The target was a polymerase nucleotidyl transferase domain-containing protein from Sphingomonadales.

Target sequence: MTSLLQLTPEEIEAVRTILRHCLPDRVAVRAFGSRATGKAKPWSDLDLSFEAKEALLLSVMALLREAFDESARPWKVDLVDYRTVSAEFAAIIDRDGLAVL

Starting minibinder, 72 residues: NNNPPPGTAAGREQAKQRRRKKRIIKYLSEAADKLIKMAAEAFGKDPEAYAKYVDALINVLEAIRSLEEQLQ

Backbone model:
Amino acid sequence: MTSLLQLTPEEIEAVRTILRHCLPDRVAVRAFGSRATGKAKPWSDLDLSFEAKEALLLSVMALLREAFDESARPWKVDLVDYRTVSAEFAAIIDRDGLAVL
Amino acid sequence: NNNPPPGTAAGREQAKQRRRKKRIIKYLSEAADKLIKMAAEAFGKDPEAYAKYVDALINVLEAIRSLEEQLQ
């Protein structure tokens, strides 16, 4: 676990609780973007990448989005399926990504 | 009919779960709209992409139908 992820321990655990409730087994979750690169501000989005054997069902992504919207937090959570992105974007996630789950 | 009495904790929880299901349907509908546009753009140009978008669209519509059935 890296201390570079710009979330408090309480925020990280709240995110993990939602992820465990919504996700099937064997999904790697990484944070990327400003909170993973040390450039976050208090209002910065949390960018999450989801990597399973295959792209997640859109019903799972809708459940995640609803769960994060229902949660009490001051910033947006952006959800990205790693299997659906371009090779260039995947390389950015691989370069910057910090494990969350 | 399983509806809990109005004004109870169980009734309030049921109302909350109905509201959350409607929000999930809203998000699935947004995904369906995007898939329709992507399928239209692929049609006649990229048959493999078209097939994938249509398959994903069918799955999304089935999920919507299932949730709507739960709300009736």

Every structure and binding effect described here was inferred by computation, and none was measured.

The first variant changed A to Q at position 56, in the binder's second helix, where the alanine had no steady contact with the target. In the predictions, this appeared to boost binding, and the variant became the parent. Q56 rested against target L57 and hydrogen-bonded to the backbone of target L58, so the longer, polar side chain probably reached an anchor that alanine could not. Elsewhere, binder A31 and K34 met target L58 as binder V60 left it, and binder Y27 settled against target D69.

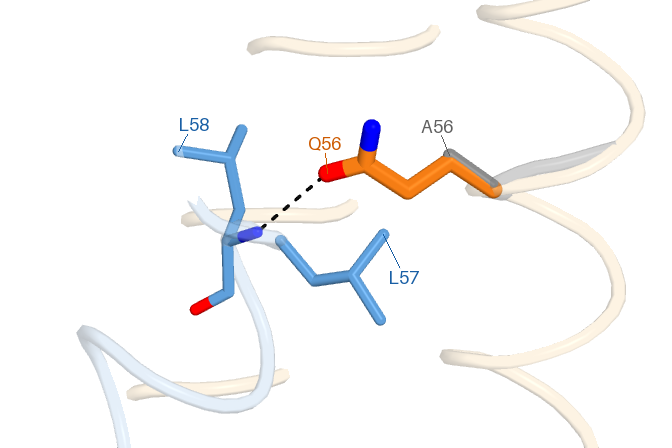
A to Q at position 56 near target L57 and L58, with the old binder laid onto the new pose and the old side chain in gray, the new one in orange and target residues in blue. Here and below, any dashes link polar atoms that lie close in one sampled model; the description keeps to bonds found in a majority of the models.

Next came Y to R at position 27, in the binder's first helix. The tyrosine lay across target A62, R65, E66 and D69 and hydrogen-bonded to D69. The mutant was expected to bind far less avidly than the parent, and it could not be placed reliably on the target. Arginine might seem suited to the nearby acids, but it lacks the broad aromatic ring and may also have been repelled by target R65.

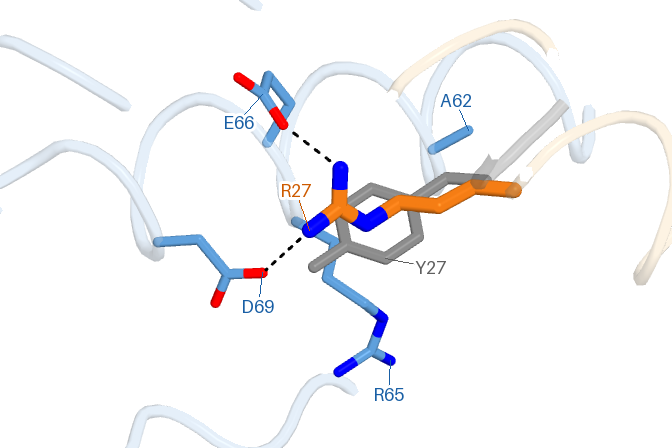
Y to R at position 27, with target A62, R65, E66 and D69.

Another variant paired R to F at position 19 with Q to W at position 56. Binder R19 had no lasting target contact, while Q56 held target L57 and the L58 backbone. The computed verdict on the pair was strongly unfavorable. No dependable bound structure emerged. Trading glutamine's amide for a bulky ring may have cost the backbone hydrogen bond, though the effects of the two substitutions could not be separated.

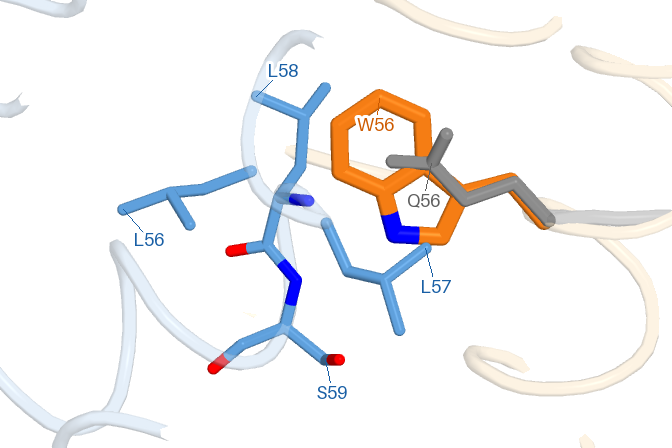
Q to W at position 56, laid onto the parent's pose, with target L56, L57, L58 and S59.

K to F at position 16 replaced a first-helix lysine that formed a salt bridge with target E70. After this substitution, the binder was predicted to hold on much more loosely than the parent. Its position on the target became uncertain. Phenylalanine has no charge to pair with a glutamate, which made the missing salt bridge a likely cause.

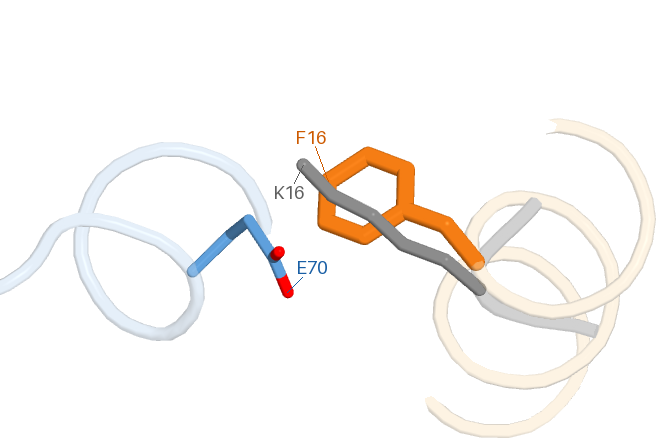
K to F at position 16, superimposed on the parent's pose beside target E70.

Y to H at position 27 put a different ring in place of the tyrosine that covered target A62, R65, E66 and D69. With this substitution applied, predicted binding went down sharply, and there was no trustworthy complex to inspect. Histidine is aromatic and can form hydrogen bonds, but it was probably too small to cover the same surface and still reach D69.

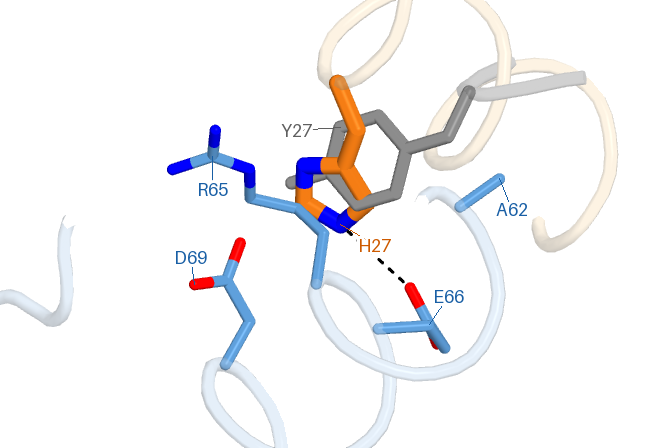
Y to H at position 27, with target A62, R65, E66 and D69.

K to M at position 34 arrived together with Q to V at position 56. In the parent, K34 leaned on target L58 from the first helix, while Q56 engaged target L57 and L58 from the second. According to the calculations, the pair appeared to compromise binding severely, leaving the binding mode unresolved. Valine's side chain cannot make glutamine's hydrogen bond, but the methionine may have contributed too.

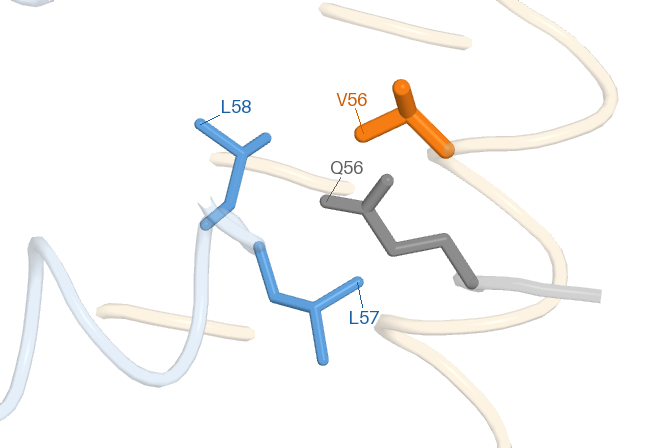
Q to V at position 56, with target L57 and L58.

R to P at position 23 removed a first-helix arginine that touched target E66 and D69 and formed salt bridges with E66 and E70. This mutant was predicted to bind much less avidly than the parent, and no convincing bound arrangement was found. Proline carries no charge and cannot donate the backbone hydrogen bond a helix needs, so it may have disturbed both the interface and the helix itself.

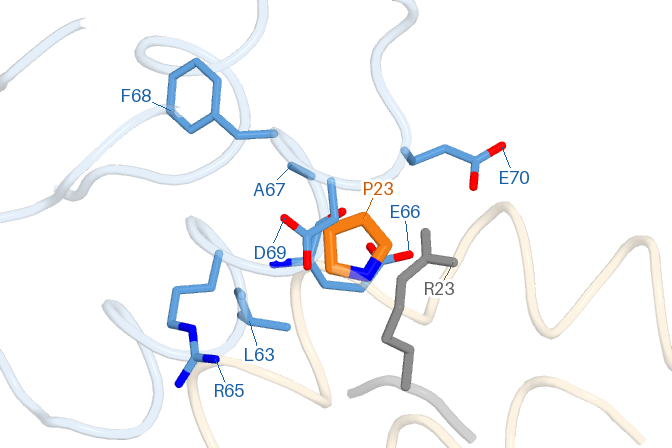
R to P at position 23, laid onto the parent's pose, with nearby target residues including E66, D69 and E70.

Q to R at position 56 exchanged the glutamine that contacted target L57 and the L58 backbone for a longer, charged side chain. The predicted effect on binding was unfavorable. Binder R56 hydrogen-bonded to the backbone of the target's L56 instead, and both it and binder V60 touched target L58. Meanwhile, the binder lost the K16 salt bridge to target E70, the packing of Y27 against target D69 and that of K34 against target L58. The new anchor may have shifted the binder enough to loosen distant contacts.

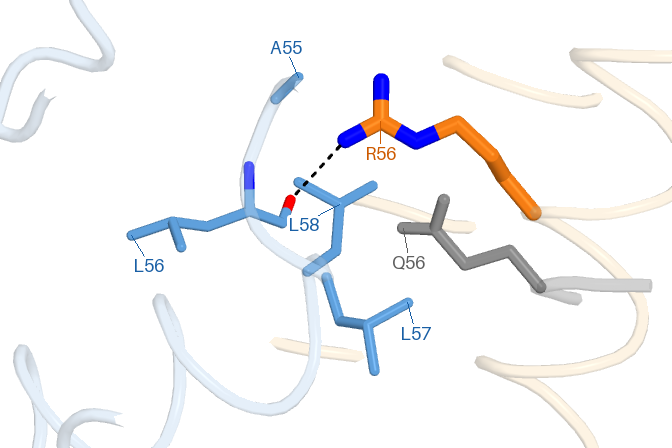
Q to R at binder position 56, with target A55, L56, L57 and L58.

R to N at position 20 altered a first-helix arginine that lay against target E66 and E70, with a salt bridge to E66. After the change, the modelled grip on the target was far looser than the parent's, and the binder had no well-defined placement. Short, neutral asparagine presumably offered neither the reach nor the charge for these glutamates.

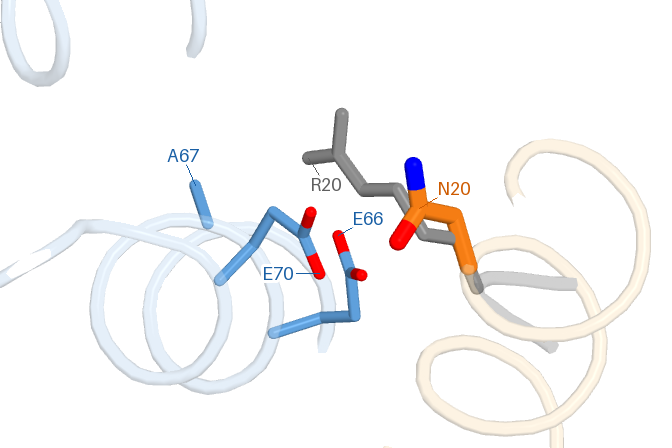
R to N at position 20, superimposed on the parent's pose, with target E66, A67 and E70.

L to K at position 35 replaced a first-helix leucine that nestled against target L58. With lysine there, computed binding fell steeply, and the complex was too uncertain to show new contacts. A leucine pair makes a simple hydrophobic contact, and pushing a charged group into it was probably costly.

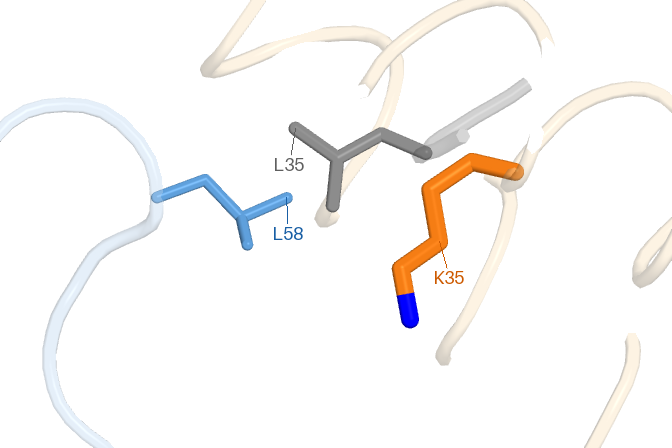
L to K at position 35, with target L58.

I to R at position 24 changed a first-helix isoleucine that touched target L63 and E66. In the modelling, this appeared to weaken binding greatly, with no reliable fit to the target. Arginine's large, flat guanidinium group may have been hard to accommodate there, but there were no contacts to confirm that.

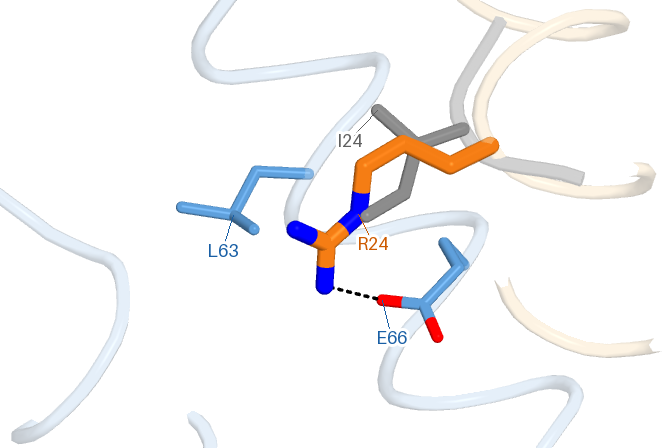
I to R at position 24, with target L63 and E66.

R to A at position 23 trimmed away the side chain that bridged target E66 and E70 and brushed D69. The mutant was expected to bind far less avidly than the parent, and its bound position remained unclear. Because alanine suits a helix well, this suggested that the arginine side chain itself mattered, whatever proline had done to the backbone.

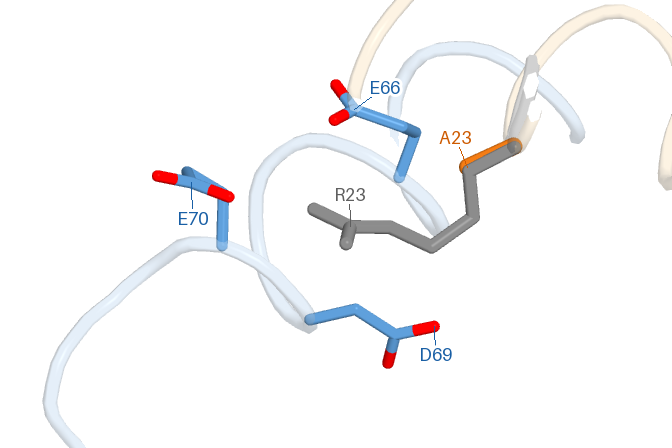
R to A at position 23, laid onto the parent's pose, with target E66, D69 and E70.

Y to M at position 27 swapped the tyrosine spanning target A62, R65, E66 and D69 for a flexible hydrophobic side chain. The prediction came out heavily unfavorable, without a credible docked structure. Taken with arginine and histidine, methionine suggested that this site needed tyrosine's combination of a broad ring and a hydroxyl within reach of D69.

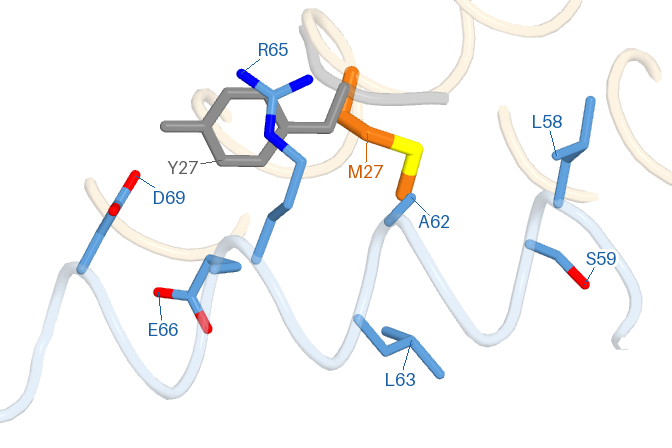
Y to M at position 27, superimposed on the parent's pose, with target residues including A62, R65, E66 and D69.

K to R at position 16 was combined with I to K at position 24. In the parent, K16 paired with target E70, and I24 contacted target L63 and E66. After both substitutions, the binder was predicted to hold on far more tightly, and this variant became the parent. R16 kept the salt bridge, K24 kept the isoleucine's neighbors, and binder E30 lost its salt bridge to target R65, so the contacts did not explain the gain. Lysine's slimmer chain may have fitted at position 24 where arginine did not, bringing positive charge near E66, but neither substitution was tested alone.

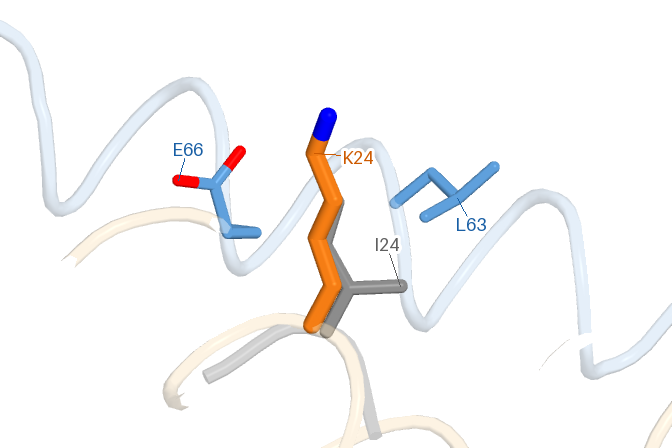
I to K at position 24, with target L63 and E66.

A to M at position 63 lengthened a second-helix residue that had no consistent contact with the target. With methionine in place, predicted binding went up, and the substitution was carried forward into the parent. Binder M63 reached target S59 and L63, while binder V60 met target S59 and binder R16 added packing against target E70. The methionine probably filled space that alanine had left open beside the target leucine.

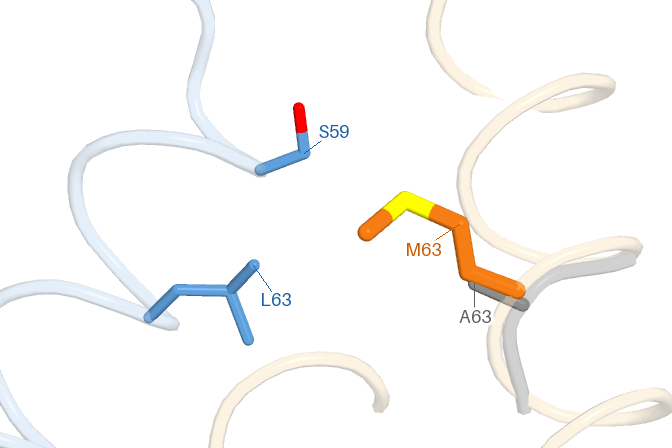
A to M at binder position 63, with target S59 and L63.

R to L at position 20 replaced the arginine that lay along target E66 and E70 and paired with E66. The mutant was predicted to bind much less avidly than the parent. L20 still touched target E70 but no longer engaged E66. Binder R23 also lost its salt bridge to E66, and binder R16 its packing against E70, although binder R19 gained a salt bridge to E70. As with asparagine, the likely problem was the loss of a long, positive side chain facing E66.

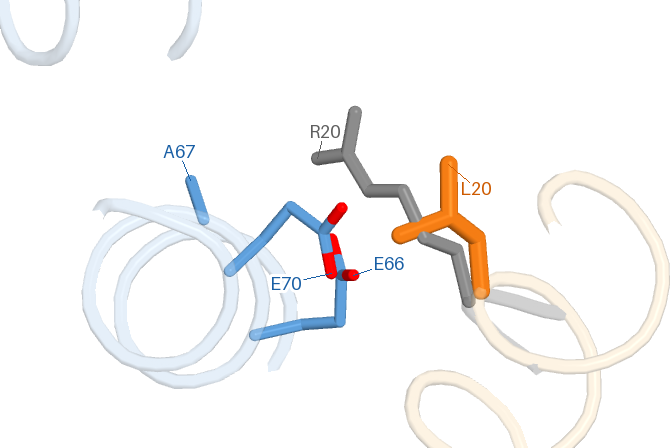
R to L at position 20, with target E66, A67 and E70.

The best design overall carried K to R at position 16, I to K at position 24, A to Q at position 56 and A to M at position 63. It ranked far above the start in predicted binding, and its interface was modelled with confidence.

Final sequence: NNNPPPGTAAGREQARQRRRKKRKIKYLSEAADKLIKMAAEAFGKDPEAYAKYVDQLINVLEMIRSLEEQLQ

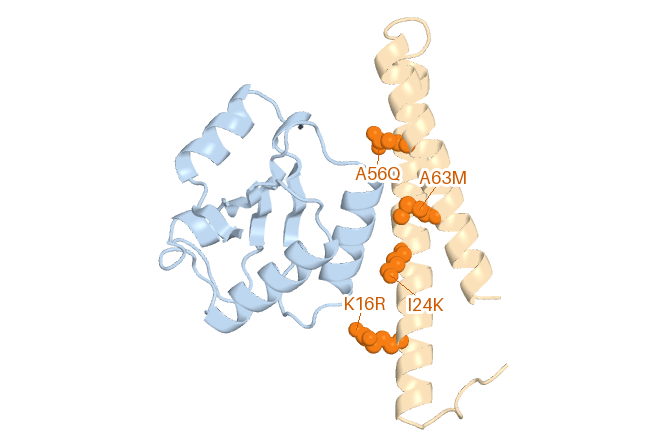
The whole final complex, with the target in pale blue, the binder in pale orange and the side chains that differ from the start as orange spheres.

The predictions favored a binder that matched both ends of a helical stretch of the target. At the acidic end, around target E66 and E70, they favored long, positive side chains: arginine at binder positions 20 and 23, and arginine or lysine at 16. In the middle, they favored tyrosine at position 27, lying over target A62, R65 and E66 and hydrogen-bonding to D69. Lysine at position 24 did well beside target L63 and E66, at least in the company of binder R16.

Toward the more hydrophobic end, the predictions favored leucine at binder position 35 against target L58, glutamine at 56 to bond with the L58 backbone, and methionine at 63 to reach target S59 and L63. They argued against removing the positive charge at binder positions 16, 20 or 23, replacing Y27, putting lysine at 35, or using arginine at 24 or 56. Tryptophan and valine at 56 also looked risky, though each was tried only alongside another substitution.